Q: The target is phosphoheptose isomerase from Planctomycetota.

Target sequence: MTNDHLKDQIQHATEVVRSVLHQPKPTLGIDLDGCVDEAPGFFQILSTVWPGDVLVITFRSDRERAIADLEKHRIRFTDVVLVNSFDQKAEVIAERQVSFYIDDQPEMLRNISAKTAVMLFRNEGNFDFEDKKWMFSDRTGKLV

Starting antibody Fv: VH: QVQLQESGPGLVKPSQTLSLTCSFSGFSISRSSARPGWIRQPSGKGLEWLAYISRDDDKDYNPSLKSRLTISKDTSKNQVSLKITSVTAADTAVYFCARIRKGLFYYWGQGTLVTVSS VL: DIQMTQSTSSLSASVGDRVTITCRASQRIDNKLAWYQQKPGKAVKLLIYYAKNLLSGVPSRFSGSGSGTDYTLTISSLQQEDFATYFCQQLYSDPFTFGQGTKLEIK

The two are predicted to dock like this:
């Protein structure tokens, strides 16, 4: 290993550290029904330790009840955004620059930009544990 | 496989209390966030939800019937029960248990007929 | 309470027909609508959620459409197994309410 190679490695590491230190804190997006209510302990911990904003994006129509359920589970959240379509979820994720998003509906995830890391949360509403098959698909009701 | 089975009296006299039980298999009422509950269908009429109960024992009742309804669960038997007090002929219906998730009734039992008659 | 109205209580059709069933809400429900299939002696099945999304395993001949207060279920080519009663249900607010049903019968 030459001195020039070692200097290049050190400069790269320095640039990575500077990039991390100057980035805005990432925004976490989470779904309520099918996620928080399935694993409230996990989402409570995740929301509490997350370094940036936590957005709850939900199809619920009753904001006050959604907030009450989140508080019952001791979820830390910055905002609760009510939506009424899968396209509106994707629009909110893009507008709010959500870095990481968790949802239990695969149809929802297909329109999310590659700039957002996504996770599908498996539960009894989207997976048939007896037949070992997904119950929802990214192709509008077809089995995956 | 998730299965729901209703059990009820068949015939109840007016003013008495109607008691229904739903037994679940393939699904734990103590561990799942999905809410077991009850819907009924009077003859020639639409479906009417009655009540549901969460694993945390949070109870939701149809406001028009709330004063006469009691929902409860027995987690050791994996059962949910519904009582309707002071029944009349208007309470004659097929009674279904179901699982509610996100406002959706995903799984239903086959229903049990209860007739209120003198 | 939000009232759900299915104006047609019974509809006759033949195998292969295109069938449309309508549902009207007493207020805007923002696509928060589901469709169910009921056959005698069998458990009720959820078909469509959020107005137009098919549950996995539901045949692609079923589709949902509509917005605001007016919604439709369409079966593009009716099959023998599709003769049943169909209900709409709003999931906008408590109490969740159902239409009275539309029975689809063999002509």
């Amino acid at each position: 290993m030459t001195n020039d190679h070692l200097k290049d490695q050190i400069q790269h590491a320095t640039e990575v550290v500077r990039s991390v230190l100057h980035q805005p804190k990432p925004t976490l997006g989470i779904d309520l029904d099918g996620c928080v209510d399935e694993a409230p302990g996990f989402f409570q911990i995740l929301s509490t330790v997350w370094p940036g904003d936590v957005l709850v994006i939900t199809f619920r129509s009753d904001r006050e009840r959604a907030i009450a359920d989140l508080e019952k589970h001791r979820i830390r959240f910055t905002d609760v955004v009510l939506v009424n379509s899968f396209d509106q979820k994707a629009e909110v994720i893009a507008e709010r620059q959500v870095s990481f998003y968790i949802d239990d509906q695969p149809e929802m995830l297909r329109n999310i930009s590659a700039k957002t890391a996504v996770m599908l949360f498996r539960n009894e509403g989207n997976f048939d544990f007896e037949d070992k098959k997904w119950m929802f698909s990214d192709r509008t009701g077809k089995l995956v | 496989q998730v299965q729901l089975q209703e059990s009820g009296p068949g015939l109840v006299k007016p003013s008495q209390t109607l008691s229904l039980t739903c037994s679940f298999s393939g699904f734990s009422i103590s561990r799942s966030s999905a809410r077991p509950g009850w819907i009924r269908q009077p003859s020639g009429k639409g479906l009417e939800w009655l009540a549901y109960i969460s694993r945390d024992d949070d109870k939701d009742y149809n406001p028009s019937l709330k004063s006469r309804l009691t929902i409860s669960k027995d987690t050791s038997k994996n059962q949910v029960s519904l009582k309707i007090t002071s029944v009349t002929a208007a309470d004659t219906a097929v009674y279904f248990c179901a699982r509610i998730r996100k406002g959706l009734f995903y799984y239903w039992g086959q229903g049990t007929l209860v007739t209120v008659s003198s | 309470d939000i009232q759900m109205t299915q104006s047609t209580s019974s509809l006759s059709a033949s195998v292969g027909d295109r069938v449309t069933i309508t549902c009207r809400a007493s207020q805007r429900i923002d696509n928060k609508l589901a469709w169910y299939q009921q056959k005698p002696g069998k458990a009720v099945k959820l078909l469509i959620y959020y107005a137009k999304n098919l549950l996995s395993g539901v045949p692609s001949r079923f589709s949902g459409s509509g917005s605001g207060t007016d919604y439709t279920l369409t079966i593009s080519s009716l099959q023998q197994e599709d003769f049943a009663t169909y209900f709409c249900q709003q999931l906008y607010s408590d109490p969740f309410t159902f239409g009275q049903g539309t029975k689809l019968e063999i002509k």

A: All structures and binding changes here are computed predictions, not measurements.

Q: With each chain numbered sequentially, HC and LC mark the antibody's heavy and light chains, and unmarked residues are the target's. How do HC Ser32→Thr and LC Lys32→Phe fare?

A: The serine rests against Glu124, while the lysine contacts Asn84 and hydrogen-bonds to Ser61 and the Phe59 backbone. The pair is predicted to be harmless but no better, so neither swap is kept. Threonine only grazes the target, and phenylalanine meets Phe59, Arg60 and Asn84, perhaps trading hydrogen bonds for equivalent packing.

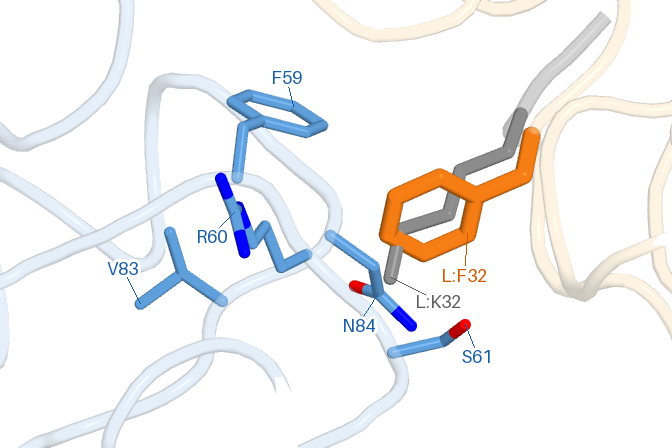
LC Lys32→Phe near Phe59, Arg60 and Asn84, with the old side chain gray, the new orange and target residues blue. In every panel, a dashed line is a polar contact in that particular model; the discussion ignores those that don't recur across predictions.

Q: What about HC Ser32→Tyr, HC Tyr52→Gln and HC Arg55→Met?

A: The serine touches Glu124, HC Tyr52 has no stable partner, and the arginine hydrogen-bonds to the Asp37 backbone. This candidate is a poorer predicted binder. The new tyrosine reaches Asp37, Pro40 and His73, but glutamine and methionine find no lasting contact. Losing arginine's hydrogen bond may contribute.

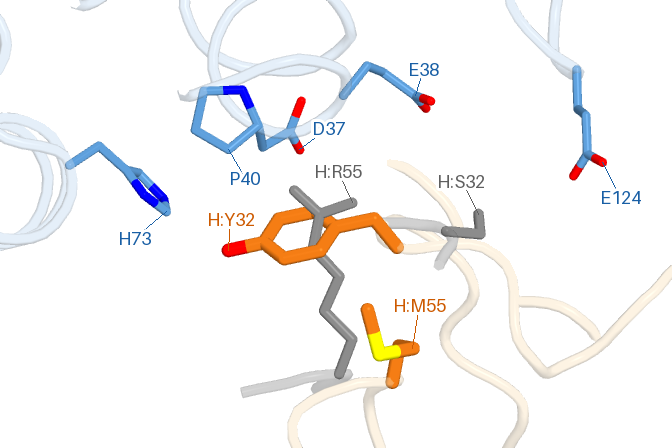
HC Ser32→Tyr and HC Arg55→Met near Asp37, Pro40 and His73.

Q: And HC Ser54→Asp with HC Asp60→Glu?

A: The serine has no regular contact, and HC Asp60 pairs with Arg65. The candidate scores level with the working design, which stays. Glutamate preserves that salt bridge, and the new aspartate adds one to Lys72, possibly offset by the cost of shedding water.

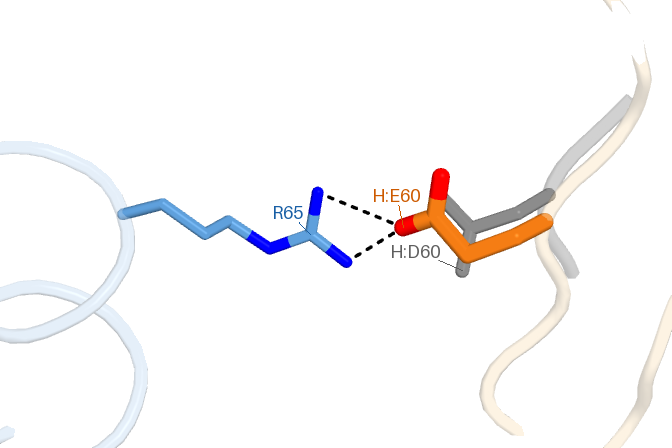
HC Asp60→Glu beside Arg65.

Q: What comes of HC Arg101→His, HC Lys102→His and LC Lys32→Tyr?

A: The arginine forms a salt bridge with Glu38, HC Lys102 with Asp31 and Asp104, and LC Lys32 bonds to Phe59 and Ser61. The calculation disfavors this candidate. Its placement is too uncertain to describe contacts, but mostly neutral histidines would probably replace those salt bridges poorly.

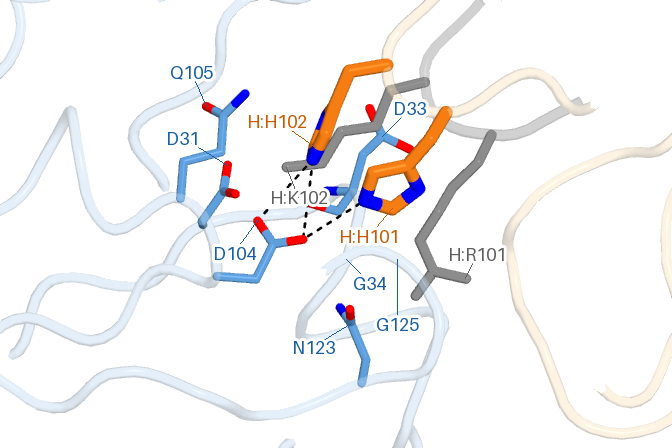
HC Arg101→His and HC Lys102→His near Asp31, Asp104 and Gly125.

Q: How about HC Arg101→Tyr with HC Tyr106→Asn?

A: Besides pairing with Glu38, the arginine touches Gly125, while HC Tyr106 lies against Gly125 and Phe136. This is a predicted gain, and both swaps enter the working design. HC Tyr101 nestles against Gly34, Gly125, Asn126 and Phe136, hydrogen-bonding to Asp104 and Asn123, whereas the asparagine only brushes the surface. HC Arg31 also gains a salt bridge to Glu124, and HC Arg99 a bond to the Gly125 backbone. A ring with a polar tip seems to suit this spot, though neither swap is tested alone.

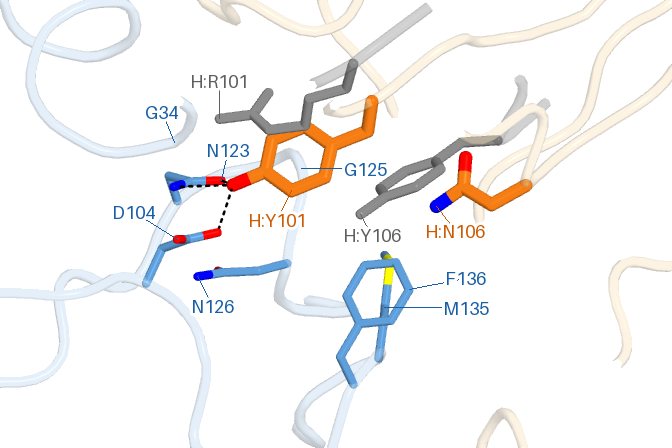
HC Arg101→Tyr and HC Tyr106→Asn near Asp104, Gly125 and Phe136.

Q: What happens with HC Ser33→Tyr, LC Asp30→Ser and LC Asn31→His?

A: HC Ser33 sits against Asp37 and hydrogen-bonds to Glu38. Both LC residues touch Asn84, the asparagine only faintly. The predicted loss is large. No reliable pose emerges, so crowding by tyrosine in serine's small space is only a guess.

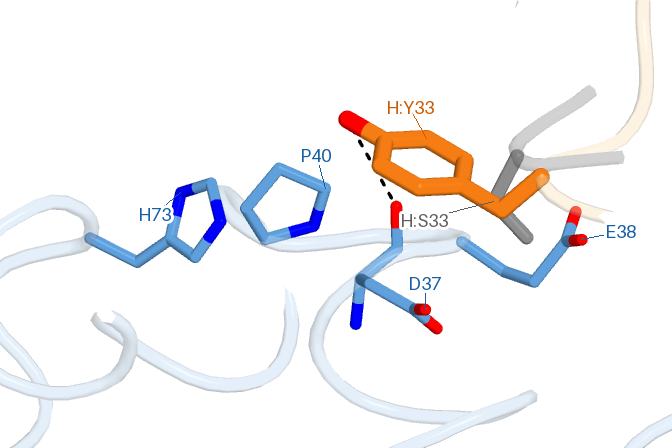
HC Ser33→Tyr near Asp37 and Glu38.

Q: And HC Ser33→Ala, HC Tyr101→Ser and LC Tyr50→Met?

A: HC Ser33 bonds to Glu38, HC Tyr101 fills the site around Gly125, and LC Tyr50 leans on Phe59 and Phe86. The candidate scores far below the working design. Alanine keeps the backbone bond but not the side-chain one, methionine holds only Phe59, and HC Ser101 loses contact. Vacating the tyrosine's site is a likely cause.

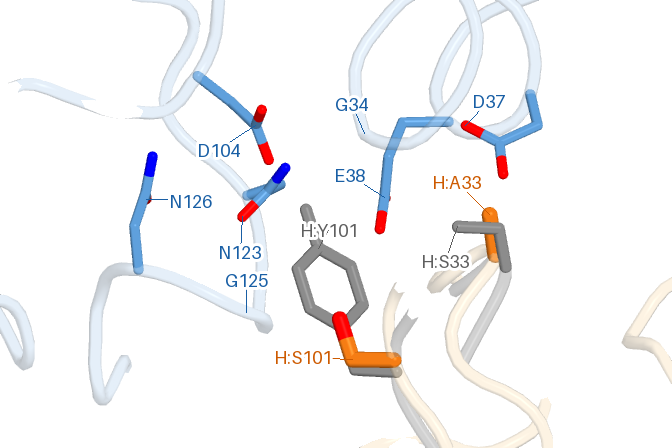
HC Tyr101→Ser and HC Ser33→Ala near Glu38, Asp104 and Gly125.

Q: What do HC Asp60→Glu and LC Lys32→Phe do together?

A: The aspartate now lacks a stable partner, and the lysine hydrogen-bonds to Asn84 and the Phe59 backbone. The pair is predicted to be very harmful. Glutamate reaches Arg65 and phenylalanine covers Phe59 and Asn84, but HC Arg31, HC Ser33 and HC Arg99 lose bonds to Glu124, Glu38 and Gly125. Both swaps appear in earlier harmless candidates, so these indirect losses may be responsible.

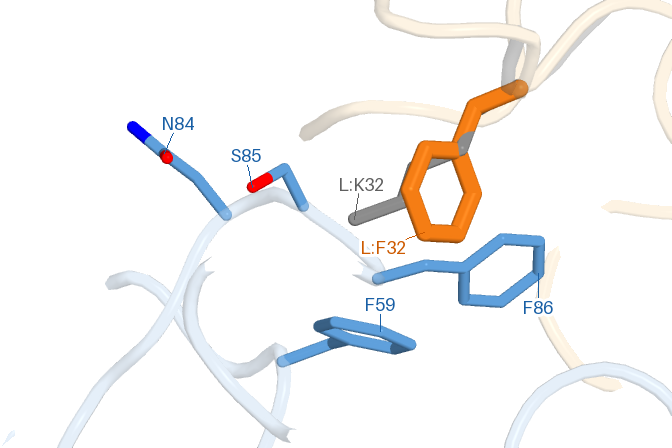
LC Lys32→Phe near Phe59 and Asn84, with the old binder overlaid on the new pose.

Q: What about HC Ser32→Thr, HC Asp60→Glu and HC Gly103→Gln?

A: The serine skims Glu38, Glu124 and Gly125, and the others make no lasting contact. This better predicted binder becomes the working design. Threonine presses on Glu124 and hydrogen-bonds to Glu38 and the Gly125 backbone, glutamate pairs with Arg65, and glutamine grazes Arg60. Threonine's bonds, absent in the first candidate, plausibly help and may depend on the altered HC loop nearby.

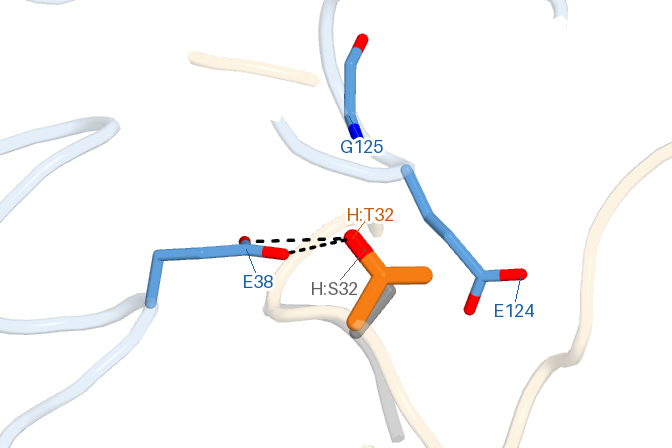
HC Ser32→Thr among Glu38, Glu124 and Gly125.

Q: How do HC Tyr101→Asn, HC Tyr107→Val and LC Asp94→Ile fare?

A: HC Tyr101 bonds to Asp104 and Asn123, HC Tyr107 touches Met135, and the aspartate pairs with Arg65. The calculation strongly disfavors the set. The pose moves and those interactions disappear, with asparagine just brushing Gly125 and Phe136. Isoleucine's backbone bond to Asn84 apparently cannot make up for the missing rings and charge.

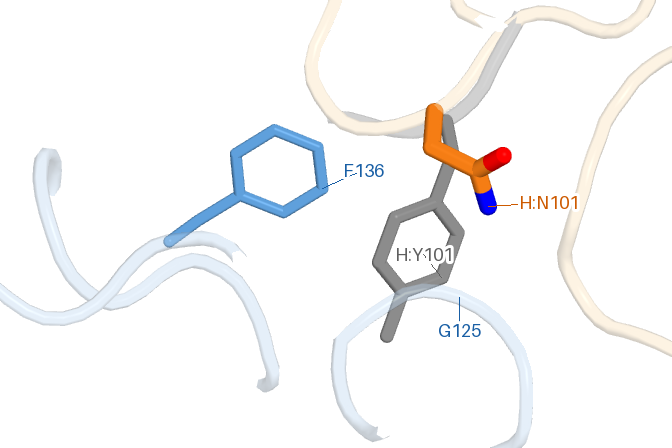
HC Tyr101→Asn near Gly125 and Phe136, with the old binder overlaid on the new pose.

Q: And HC Arg99→Gly, LC Ser56→Thr and LC Tyr92→Phe?

A: The arginine hydrogen-bonds to the Glu124 and Gly125 backbones, the serine touches Ser137, and the tyrosine contacts Ser61. A large predicted loss follows. In a shifted pose, glycine holds nothing, threonine meets Leu143 and phenylalanine retains Ser61. Removing the arginine's anchor seems the likeliest cause.

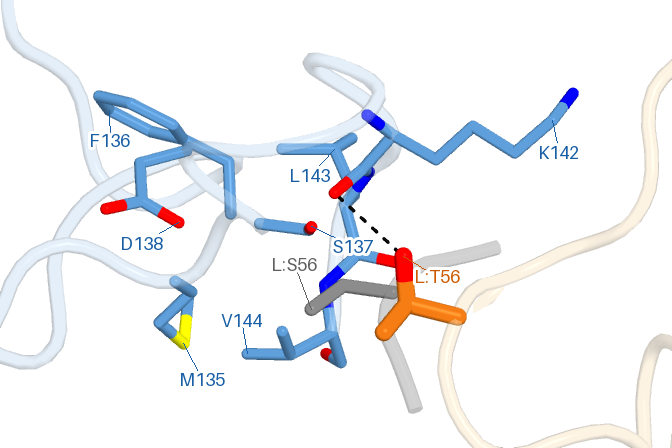
LC Ser56→Thr near Ser137 and Leu143.

Q: What comes of HC Arg55→Tyr, LC Asn31→Ser and LC Leu55→Phe?

A: The arginine bonds to the Asp37 and Glu38 backbones, the asparagine grazes Asn84, and the leucine rests on Phe136. These swaps are predicted to be harmful together. Phenylalanine adds Met135, but serine disengages and tyrosine only skims Pro40 and His73. As with methionine earlier, losing arginine's hydrogen bonding probably matters.

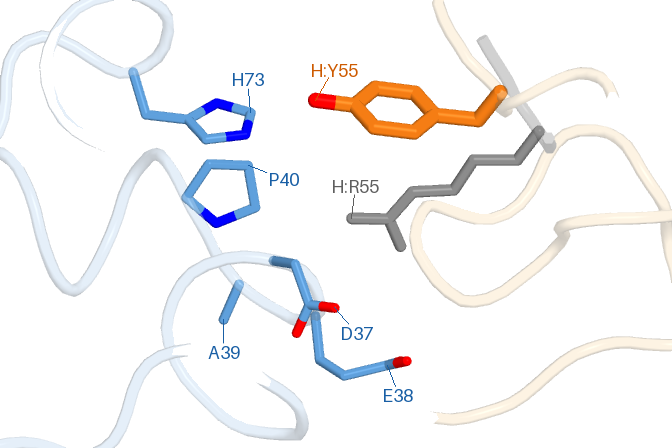
HC Arg55→Tyr near Asp37, Glu38, Pro40 and His73.

Q: How about HC Thr32→Ser, HC Tyr101→Arg and HC Asn106→Phe?

A: The threonine bonds to Glu38 and Gly125, the tyrosine to Asp104 and Asn123, and the asparagine touches Phe136. The candidate scores below the working design. The antibody repositions, with serine bonding to Glu124, arginine to Glu38 and Asn123, and phenylalanine unengaged. A salt bridge may not repay tyrosine's broader packing.

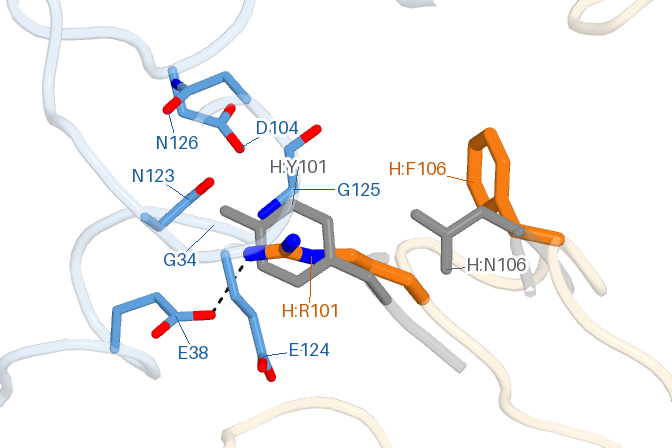
HC Tyr101→Arg and HC Asn106→Phe near Glu38, Asn123 and Gly125.

Q: What happens with HC Ser30→Gly, LC Lys32→Phe and LC Pro95→Ser?

A: Only the lysine has consistent contacts, bonding to Asn84 and the Phe59 backbone. The calculation favors this candidate, and all three swaps join the working design. Phenylalanine spreads across Phe59, Arg60, Ser61 and Asn84, and the LC Asp30 backbone bonds to Asn84. Glycine and serine stay off the target. Since earlier candidates with this phenylalanine bring no gain, these two may help by letting the loops settle differently.

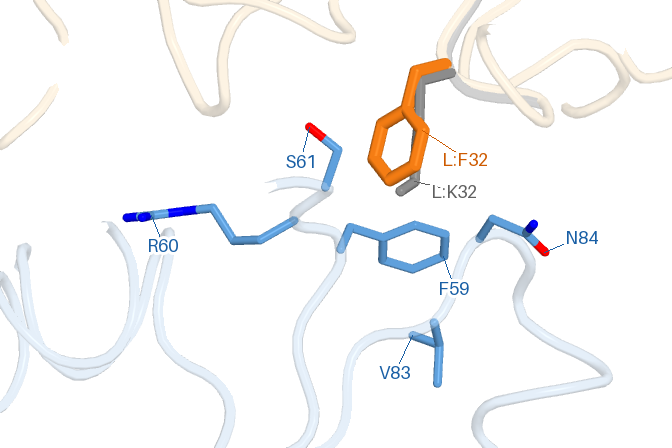
LC Lys32→Phe near Phe59, Arg60, Ser61 and Asn84.

Q: And HC Arg99→Asn, HC Tyr101→Arg and LC Tyr49→Trp?

A: HC Arg99 holds the Glu124 and Gly125 backbones. Both tyrosines touch Phe136, with HC Tyr101 bonding to Asp104 and LC Tyr49 to Gln105, Glu107 and the Phe136 backbone. This is a much poorer predicted binder. The pose changes, asparagine loses contact, and tryptophan lies on Phe86 and Gln105 without hydrogen bonds. The new arginine's salt bridges to Glu38 and Asp104 seem insufficient compensation.

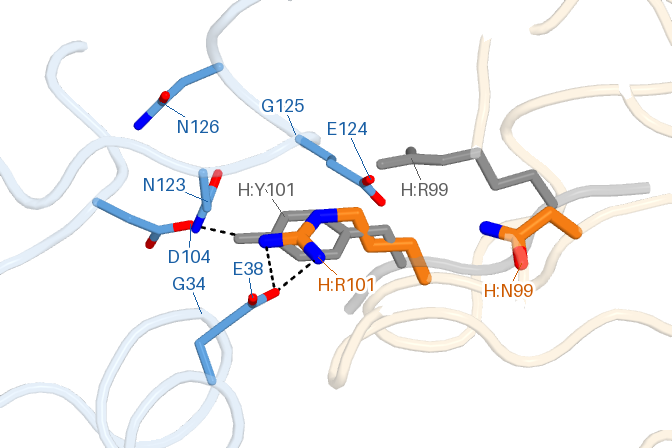
HC Tyr101→Arg and HC Arg99→Asn near Glu38, Asp104 and Gly125.

Q: What about HC Tyr101→Arg with HC Asn106→Gly?

A: The tyrosine lies against Gly34, Gly125, Asn126 and Phe136, and the asparagine also touches Phe136. The result is a predicted loss. Arginine pairs with Glu38 and retains Gly125, but neither new residue holds Phe136. Reduced packing, plus a shift that breaks bonds from HC Thr32 and HC Arg99, may explain it.

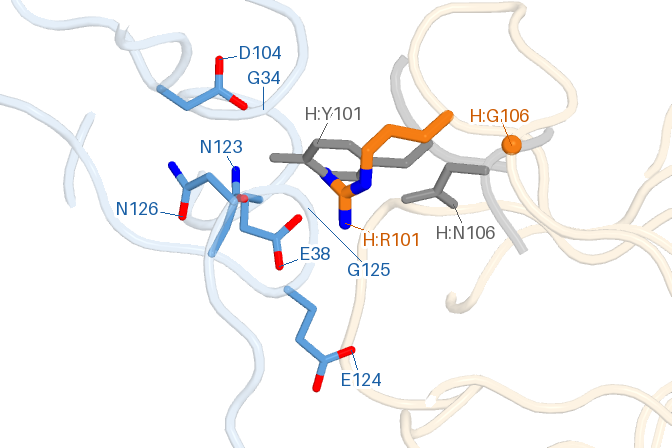
HC Tyr101→Arg and HC Asn106→Gly near Gly34, Glu38 and Gly125.

Q: Which design comes out best overall?

A: The one carrying HC Ser30→Gly, HC Ser32→Thr, HC Asp60→Glu, HC Arg101→Tyr, HC Gly103→Gln, HC Tyr106→Asn, LC Lys32→Phe and LC Pro95→Ser. It is a far better predicted binder than the start, with a confidently modelled interface.

Its sequence: VH: QVQLQESGPGLVKPSQTLSLTCSFSGFSIGRTSARPGWIRQPSGKGLEWLAYISRDDDKEYNPSLKSRLTISKDTSKNQVSLKITSVTAADTAVYFCARIYKQLFNYWGQGTLVTVSS VL: DIQMTQSTSSLSASVGDRVTITCRASQRIDNFLAWYQQKPGKAVKLLIYYAKNLLSGVPSRFSGSGSGTDYTLTISSLQQEDFATYFCQQLYSDSFTFGQGTKLEIK

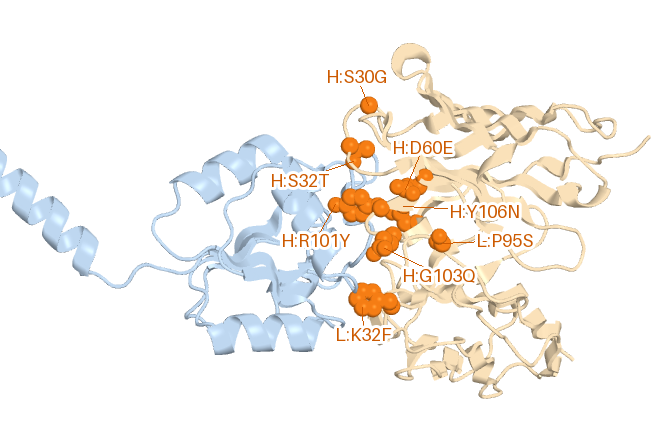
The final complex, with the target pale blue, the binder pale orange and changed side chains as orange spheres.

Q: What does this target want from a binder?

A: The predictions favor tyrosine at HC 101, its ring packed among Gly34, Gly125, Asn126 and Phe136 and its hydroxyl available to Asp104. Around it they favor positive side chains: HC Arg31 and HC Lys102 for the acids Glu124 and Asp104, and HC Arg55 and HC Arg99 for the target's backbone. The small hydroxyl residues HC Thr32 and HC Ser33 suit Glu38.

Aromatic rings appear to suit the neighboring surface, with LC Tyr49 on Phe86 and Phe136, and LC Tyr50 and LC Phe32 on Phe59, although LC Phe32 accompanies a gain in only one setting. LC Asp94 answers the charge of Arg65.

The calculation disfavors candidates that replace HC Tyr101, even with an arginine that forms salt bridges, as well as those that remove HC Arg55 or HC Arg99, or alter HC Ser33. Because every swap comes with others, these preferences are inferences, but they argue against adding a contact at the expense of the existing packing and backbone hydrogen bonds.